A 90-residue minibinder against a SnoaL-like domain-containing protein: mutations and their predicted effects

The surface that the binder covers combines stretches of two helices with glycine- and proline-rich loops. It is mostly nonpolar, offers few charges, and belongs to a SnoaL-like domain-containing protein from the Terrabacteria group. All structures and all effects on binding described here are computed from models, and none has been tested by experiment.

Target sequence: MSTDVVRTWKALWDGDYSVAASLIDPGIQVHASMADGSDGSEIKGVEGMVGWIGQIRGPSPDLTFEIEVGPIAQDNLIALRWRATGTYAGGFPGANAPAGTQIDFTGIDILRVRDGRVVEYWLNSDMQRLFRQLHVQG

Starting binder sequence: GKKKLKKKLKKFKKKADKIIDKFMKKAKKSPNPFEVVGLKAKVFGSMAVILYRFGPNAPPEDRKEFRKQYRKQYEKFQKKFAKLLKKYSQ

A model of the two together, with the target as the first chain:
Amino acid sequence: MSTDVVRTWKALWDGDYSVAASLIDPGIQVHASMADGSDGSEIKGVEGMVGWIGQIRGPSPDLTFEIEVGPIAQDNLIALRWRATGTYAGGFPGANAPAGTQIDFTGIDILRVRDGRVVEYWLNSDMQRLFRQLHVQG
Amino acid sequence: GKKKLKKKLKKFKKKADKIIDKFMKKAKKSPNPFEVVGLKAKVFGSMAVILYRFGPNAPPEDRKEFRKQYRKQYEKFQKKFAKLLKKYSQ
């Protein structure tokens, strides 16, 4: 059960948006520390999730997520630690790194699942590591 | 058949080109390179949503063709934006 959701979740973050409608609950609540200081609460529905993932993937279209730890499941919650790797193609706000720079950073997802759909999502990622890799100002 | 898919791909290309053109107009008017890069992020999000809208409702074989067209639009946009960003590195 948790393995199927996690496999599909990885596929979504790897850019296979064809799984989004069956995986994401339309009422999904997102909790994420965004670069602009917002908390992800403006991300609404399946299209909001797809748009947000597209923004994240845009600077590195070969971005790939691998699970380093987990999934760890209890009740309706799934936690996992991932590692994202890719090649920077430009376009990250404030970045001074050239295209071709390697991206390699980690994070943790916590998913609340109901009827095989993600209804709530907490994201914490090592953005400072990414910012250092991309030479982001500030 | 082939005419139906070709027409849908043309519609997808047109929508993607319209998004790219709209943001490129805004980017060309901006004196601030950070605003220009921020506009690029919005293009990526919008193009992902367009791909999502065409992909899930298409037969599996057709989804591959939409992904191919998306890649073409992505590469076109990347080239245009790379040229624009060079004017800020002078």

On the target, one helical stretch supplies Tyr17, Ser18, Ala20 and Ala21, and another runs from Val46 and Glu47 through Val50, Gly51, Gly54 and Gln55 to Gly58. The loops add Asp16, Pro59, Pro61 and the segment from Ala89 to Gly94. The binder meets this surface with its second and third helices. In helix 2, Phe34, Val37 and Lys40 lie against the target's Gly91–Gly94 loop, Phe44 rests on Gly58, and Ala48, Val49, Leu51 and Tyr52 cover the helical patch, where Arg53 forms a salt bridge with Glu47. In helix 3, the side chains of Tyr74 and Gln78 hydrogen-bond to the backbone of target Gly58 and Ala89. Each round below compares a variant with the reference, the best design found up to that point.

Round 1. Tyr52→Lys + Arg63→Gln ranks far lower than the starting design, which remains the reference. In the reference, binder Tyr52 in helix 2 packs against target Tyr17, Ala20, Ala21, Val46, Glu47 and Val50, while Arg63 in helix 3 only grazes Ser18. The model of the variant gives no dependable placement, so its new contacts cannot be read. A likely reason is that lysine brings a charge, and no aromatic ring, to a largely nonpolar pocket, although the pair does not separate the two mutations.

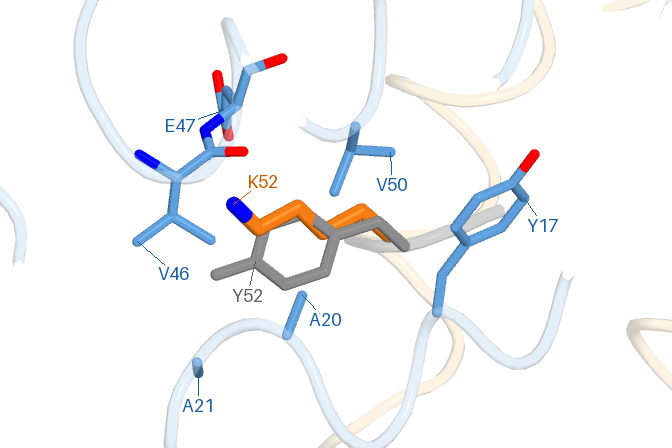
Tyr52→Lys, with the old side chain in gray, the new one in orange and target residues Tyr17, Ala20, Ala21, Val46, Glu47 and Val50 in blue; the variant is laid onto the earlier pose. In every panel, a dashed line is a polar contact in that particular model; the text counts only contacts that most of the models share.

Round 2. Ala41→Ser is computed to be favorable, and the variant becomes the reference. Position 41 lies in helix 2 at the edge of target Gln55, and both the old alanine and the new serine touch that residue only lightly. Elsewhere, binder Val37 loses its packing on target Gly91. The contacts therefore do not account for the gain; at most, serine's small hydroxyl may suit a polar neighbor such as Gln55 better than a methyl group does.

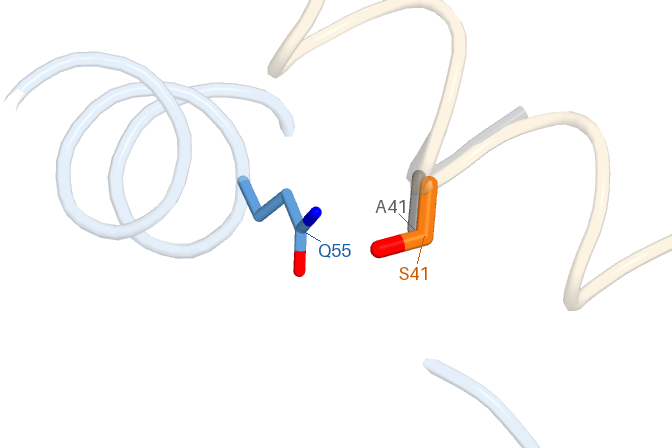
Ala41→Ser beside target Gln55.

Round 3. With Pro56→Lys, the modelled interaction gets stronger, and the lysine is carried forward in the reference. Residue 56 is in binder helix 2 and has no steady contact with the target before or after the change. The one difference at the interface is that binder Ala48 now packs on target Val50 as well as Tyr17. Because the new side chain touches nothing, any benefit is probably indirect: lysine is more compatible with a helix than proline is.

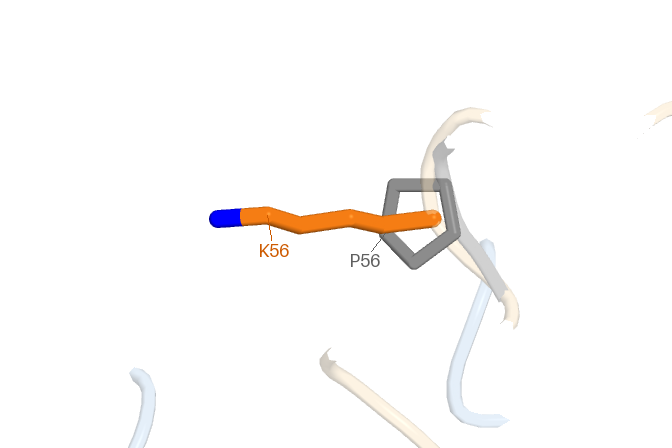
Pro56→Lys, with no target residue close enough to be drawn.

Round 4. The combination Lys40→Arg + Phe44→Trp + Ala48→Leu + Tyr52→Phe is predicted to be very harmful, and the reference stands. All four positions are in helix 2. Before the change, Lys40 packs on target Gly91, Phe44 on Gly58 and Pro59, Ala48 on Tyr17 and Val50, and Tyr52 on its six-residue patch. Afterward the model offers no trustworthy pose. The larger tryptophan and leucine may not fit where the smaller side chains did, but the four mutations cannot be judged separately, and the test says little about the loss of the tyrosine hydroxyl alone.

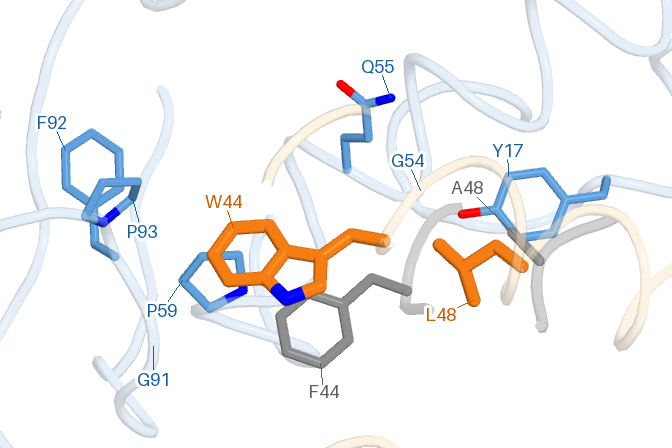
Phe44→Trp and Ala48→Leu near target Tyr17, Gly54, Gln55, Pro59, Gly91, Phe92 and Pro93.

Round 5. Arg67→Gln is predicted to be harmless: the variant ranks level with the reference, which is kept. Arg67, in helix 3, has no lasting contact with the target, and the glutamine that replaces it just reaches Gly15. Binder Arg53 also adds packing on target Glu47 to its existing salt bridge. A side chain with so little to hold has little to lose, which probably explains the even result.

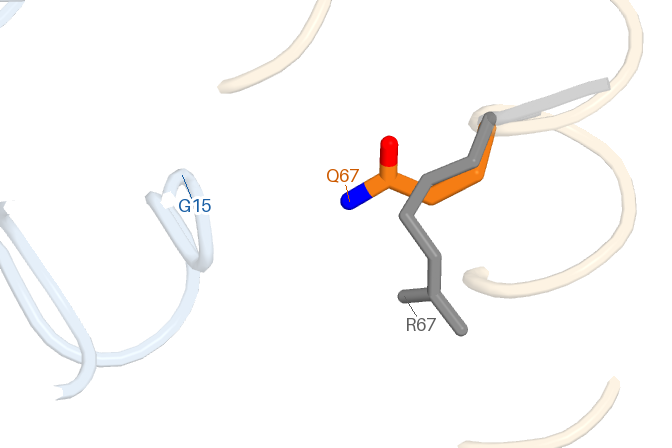
Arg67→Gln near target Gly15.

Round 6. Val37→Thr + Lys40→Gln is expected to enhance affinity, and both mutations enter the reference. The two helix 2 positions keep their own contacts, residue 37 on target Pro93 and residue 40 on Gly91. Around them the interface tightens: binder Phe44 now packs on Gly91, Val49 on Val50, and the Gln78 side chain gains a hydrogen bond to the backbone of Gly90. One reading is that this uncharged loop has no use for the lysine's charge, while threonine is close enough to valine in size to preserve the packing. The two contributions remain unresolved.

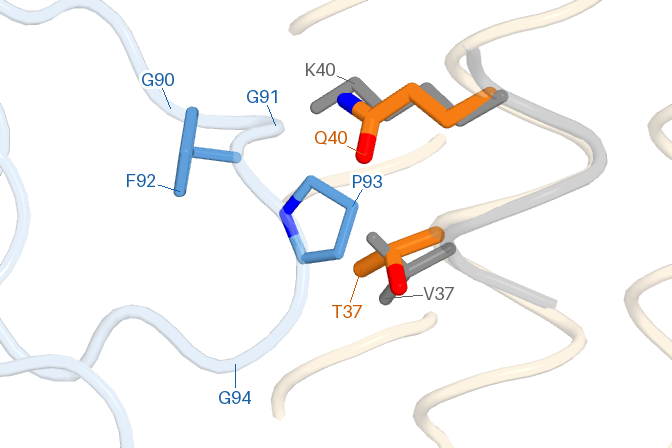
Val37→Thr and Lys40→Gln facing target Gly90, Gly91, Phe92, Pro93 and Gly94.

Round 7. Tyr74→Ala weakens the modelled interaction, so the reference is unchanged. In helix 3, the Tyr74 side chain hydrogen-bonds to the backbone of target Gly58 and packs on Gly58 and Pro61. Alanine keeps none of this. Binder Ser41 gains packing on Gln55, but that does not make up the difference. Losing both the aromatic ring and its hydroxyl is the likely cause, since alanine can replace neither.

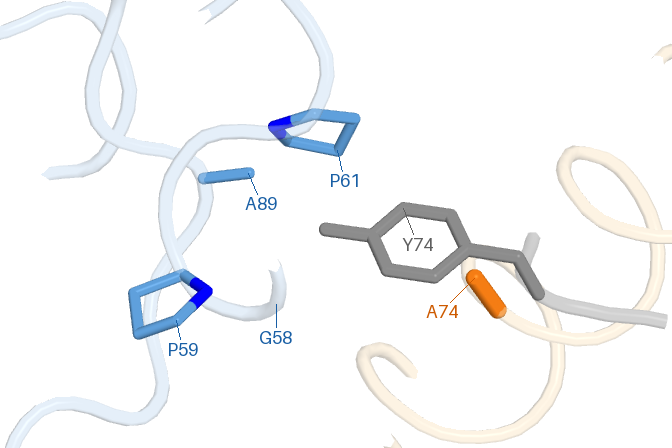
Tyr74→Ala near target Gly58, Pro59, Pro61 and Ala89.

Round 8. Phe44→Asn leaves the predicted ranking about where it was, and the reference keeps its phenylalanine. That side chain, in helix 2, packs on target Gly58, Pro59 and Gly91; asparagine holds on to Gly58 alone. Two contacts disappear without a visible penalty. Perhaps a smaller polar side chain is tolerated beside these glycines, which offer little surface for an aromatic ring to grip.

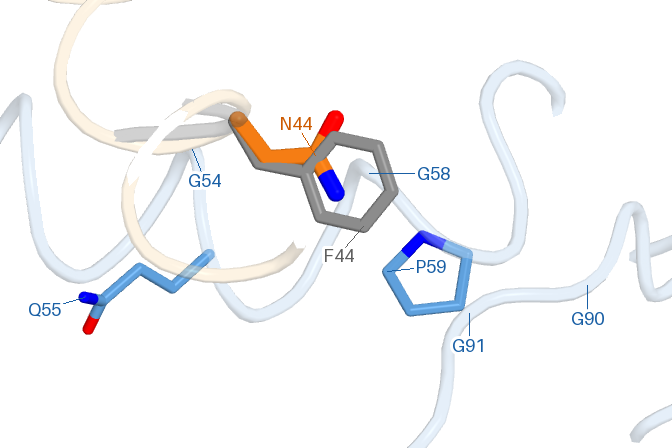
Phe44→Asn near target Gly54, Gln55, Gly58, Pro59, Gly90 and Gly91.

Round 9. Gln40→Arg + Ala48→Gly + Leu51→Ile + Arg63→Phe ranks far below the reference, which therefore stays. Arginine at 40 still packs on target Gly91, isoleucine at 51 still packs on Tyr17, and phenylalanine at 63, in helix 3, extends the old contact with Ser18 to Asp16 and Tyr17. Glycine at 48, however, only brushes Tyr17 and Val50, and binder Thr37 and Val49 lose their packing on Pro93 and Val50. The missing methyl group at 48 may loosen the center of helix 2, though any of the four mutations could be responsible.

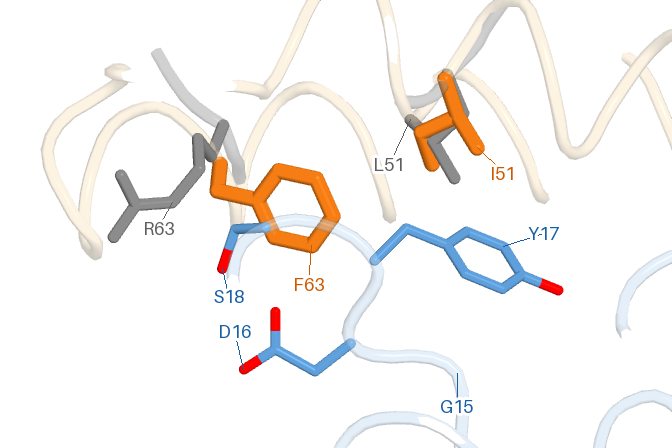
Arg63→Phe and Leu51→Ile near target Gly15, Asp16, Tyr17 and Ser18.

Round 10. Ala48→Gly + Val49→Thr + Tyr52→Glu + Arg53→Pro is computed to be strongly unfavorable, and the reference does not change. These helix 2 residues cover the target's helical patch: Ala48 on Tyr17 and Val50, Val49 on Glu47 and Val50, Tyr52 across all six of its partners, and Arg53 in a salt bridge with Glu47. No reliable pose survives their replacement. Glutamate at 52 would place a negative charge near target Glu47 just as the positive charge at 53 is removed, a plausible source of repulsion, but the group cannot be divided into separate effects.

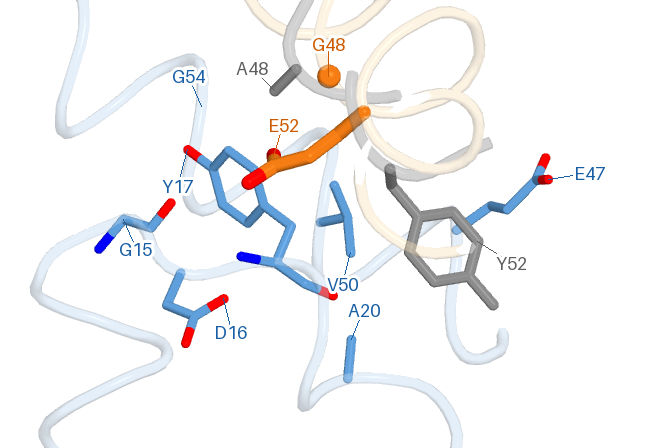
Tyr52→Glu and Ala48→Gly near target Gly15, Asp16, Tyr17, Ala20, Glu47, Val50 and Gly54, with the variant laid onto the earlier pose.

Round 11. Phe44→Asn + Gly55→Val + Gln78→Arg + Lys86→Ala ranks higher than the reference and replaces it. Asparagine at 44 again keeps only target Gly58. Arginine at 78, in helix 3, gives up the hydrogen bonds that glutamine made to the backbone of Ala89 and Gly90 and merely skims Ala89, while residue 86 touches nothing in either form. The clear addition is in helix 2, where position 55 had no contact as glycine and now, as valine, packs on Tyr17 and Ser18. That new nonpolar contact is the most visible candidate for the gain, but valine was not tried alone.

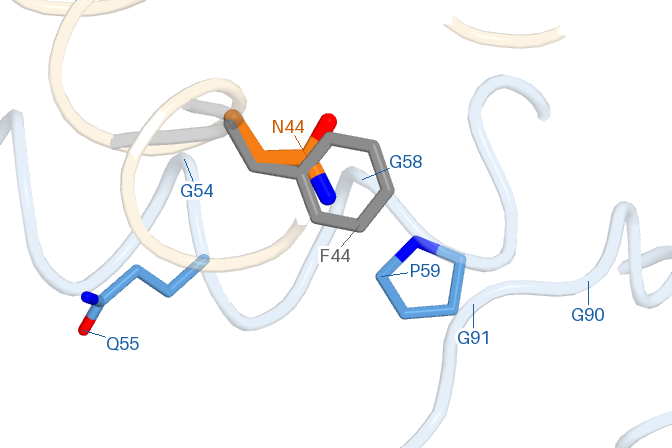
Phe44→Asn near target Gly54, Gln55, Gly58, Pro59, Gly90 and Gly91.

Round 12. Ser41→Ala + Gly45→Ala + Leu51→Phe + Arg78→Ile is expected to reduce affinity sharply, and the reference is retained. On contacts alone this is surprising. Alanine at 45, in helix 2, now packs on target Gly51 and Gln55, isoleucine at 78 packs on Ala89, phenylalanine at 51 stays on Tyr17, and binder Gln40 regains Gly91. Against that, binder Phe34 loses Pro93 and Val49 loses Val50. The contacts do not settle the matter; added bulk where the helices run close may disturb the fit, and the four mutations remain entangled.

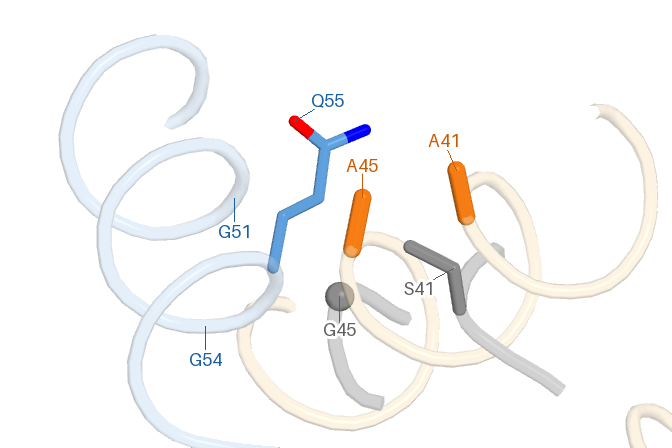
Gly45→Ala and Ser41→Ala near target Gly51, Gly54 and Gln55.

Round 13. Thr37→Trp + Ala48→Ile is predicted to be very harmful, leaving the reference in place. In helix 2, Thr37 packs on target Gly91 and Pro93, and Ala48 on Tyr17 and Val50. With both enlarged, the model cannot place the binder with confidence. Each new side chain is much bulkier than the one it replaces, so overcrowding is a reasonable guess, but which position matters more is unknown.

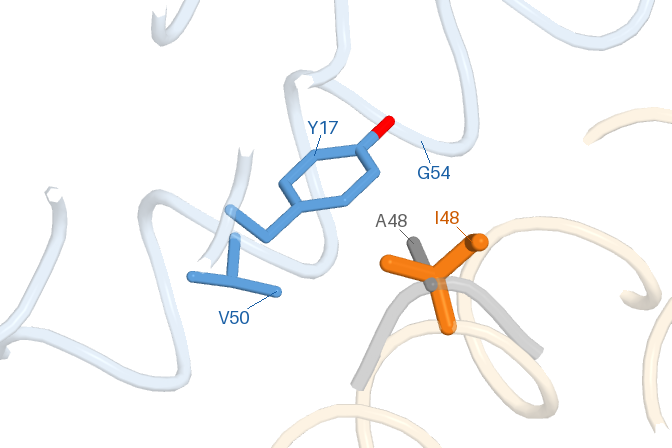
Ala48→Ile near target Tyr17, Val50 and Gly54.

Round 14. Leu84→Val makes no appreciable difference to the predicted ranking, and the reference keeps leucine. Position 84 is in helix 3 and does not reach the target in either form. Exchanging one nonpolar side chain for a slightly smaller one, away from the interface, gives the model little reason to change its estimate.

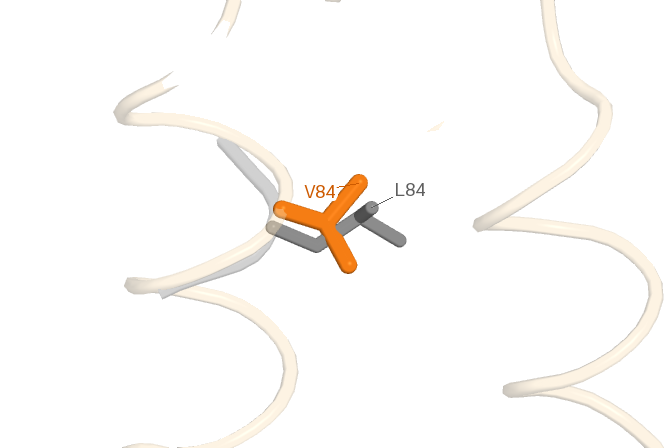
Leu84→Val, with no target residue close enough to be drawn.

Round 15. Tyr52→Pro, made alone, ranks far lower, and the reference is kept. The tyrosine's packing on target Tyr17, Ala20, Ala21, Val46, Glu47 and Val50 gives way to a model without a credible pose. Proline lacks the aromatic ring and also fits poorly within a helix, so either fault, or both, may be to blame. Here, at least, the loss belongs to position 52 and to no other.

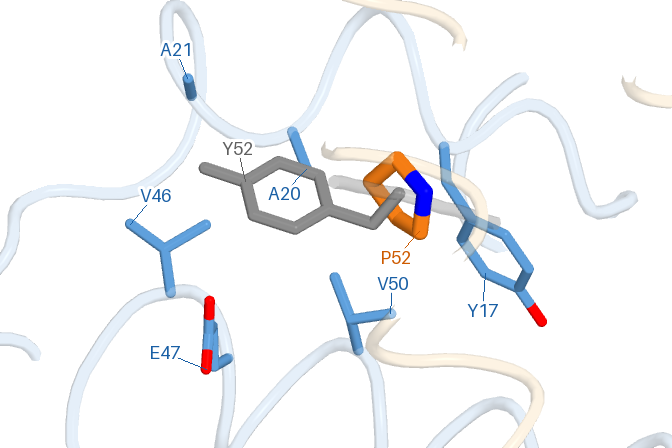
Tyr52→Pro near target Tyr17, Ala20, Ala21, Val46, Glu47 and Val50, with the variant laid onto the earlier pose.

Round 16. Arg63→Ile is computed to be neutral, so the reference retains arginine. Either side chain, at this helix 3 position, packs on target Ser18. The shared contact suggests that the arginine's charge does little work here. The result does not clear the phenylalanine tried in round 9, which is larger and aromatic.

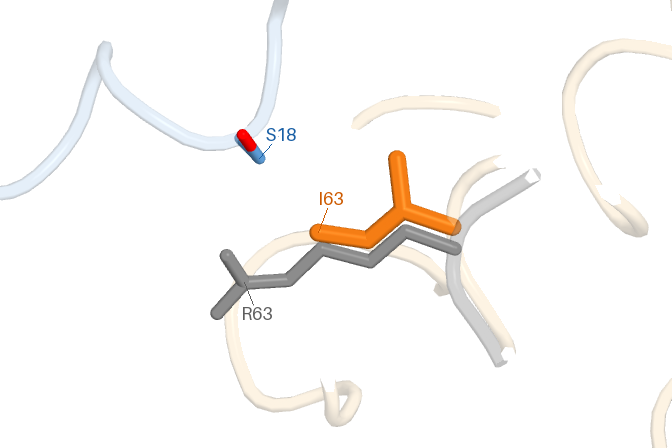
Arg63→Ile beside target Ser18.

Round 17. Arg67→Gln, now tested in the newer reference, is again predicted to be harmless, and arginine stays. The arginine lightly touches target Asp16, whereas the glutamine lightly touches Gly15. Opposite charges could in principle attract at this spot, but so slight a contact probably contributes little.

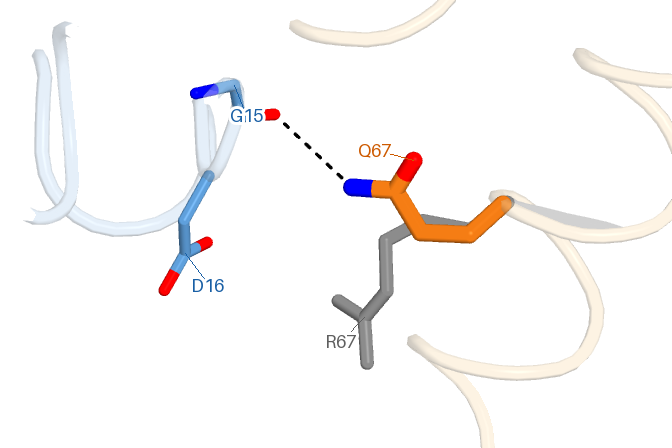
Arg67→Gln near target Gly15 and Asp16.

Round 18. Tyr74→Ala, also repeated in the newer reference, is predicted to be harmful, and the reference holds. The side chain's hydrogen bond to the backbone of target Gly58 disappears, as does its packing on Gly58 and Pro61. Binder Arg67 gains a salt bridge with Asp16, yet the ranking still falls. The tyrosine's ring and hydroxyl thus appear to be worth more than this new charge pair at the edge.

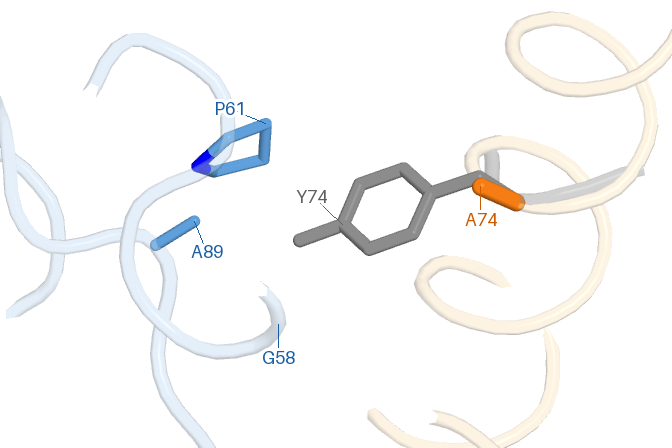
Tyr74→Ala near target Gly58, Pro61 and Ala89.

The best design overall is the reference set in round 11. It differs from the starting binder by Val37→Thr, Lys40→Gln, Ala41→Ser, Phe44→Asn, Gly55→Val, Pro56→Lys, Gln78→Arg and Lys86→Ala, and it is predicted to bind far better than the start, with a confidently modelled interface.

Final binder sequence: GKKKLKKKLKKFKKKADKIIDKFMKKAKKSPNPFEVTGLQSKVNGSMAVILYRFVKNAPPEDRKEFRKQYRKQYEKFRKKFAKLLAKYSQ

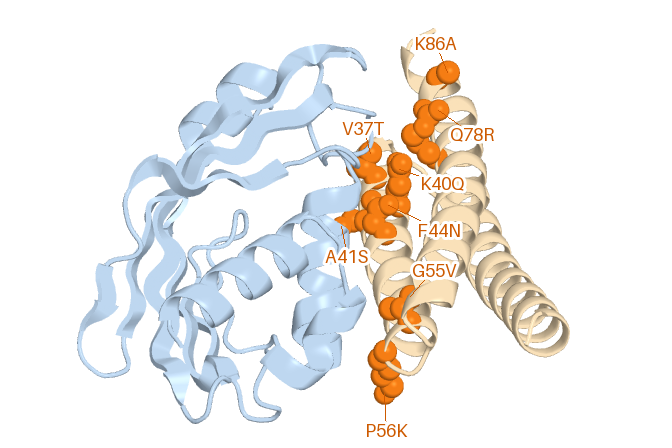
The whole final complex, with the target in pale blue, the binder in pale orange and the side chains that differ from the start as orange spheres.

Taken together, the predictions favor a binder that places a large aromatic side chain on the target's helical patch. Tyr52 fills that role against Tyr17, Ala20, Ala21, Val46, Glu47 and Val50; proline there is very damaging by itself, and the variants with lysine, glutamate or phenylalanine also fail, though always in company. Tyr74 is the second anchor, since alanine costs predicted affinity in both backgrounds. It serves Gly58 and Pro61 with a ring that packs and a hydroxyl that can hydrogen-bond.

Between these anchors, position 48 seems to want a side chain of alanine's size: glycine, leucine and isoleucine all appear only in groups that rank far lower, so this lesson is suggestive. Arg53 is worth keeping opposite Glu47, with the same reservation. Along the Gly91–Pro93 loop, modest uncharged side chains such as Thr37 and Gln40 are favored as a pair, while tryptophan at 37 appears only in a failing one. A nonpolar side chain at 55 that reaches Tyr17 and Ser18 looks promising but has not been isolated.

Positions 63, 67 and 84 tolerate the single changes tried, and position 44 accepts either phenylalanine or asparagine, so they offer freedom more than affinity. What the predictions advise against is proline or charge at 52, the loss of Tyr74, and extra bulk pressed into the close-fitting middle of helix 2. A longer list of contacts is no guarantee of a better rank, as rounds 9 and 12 show.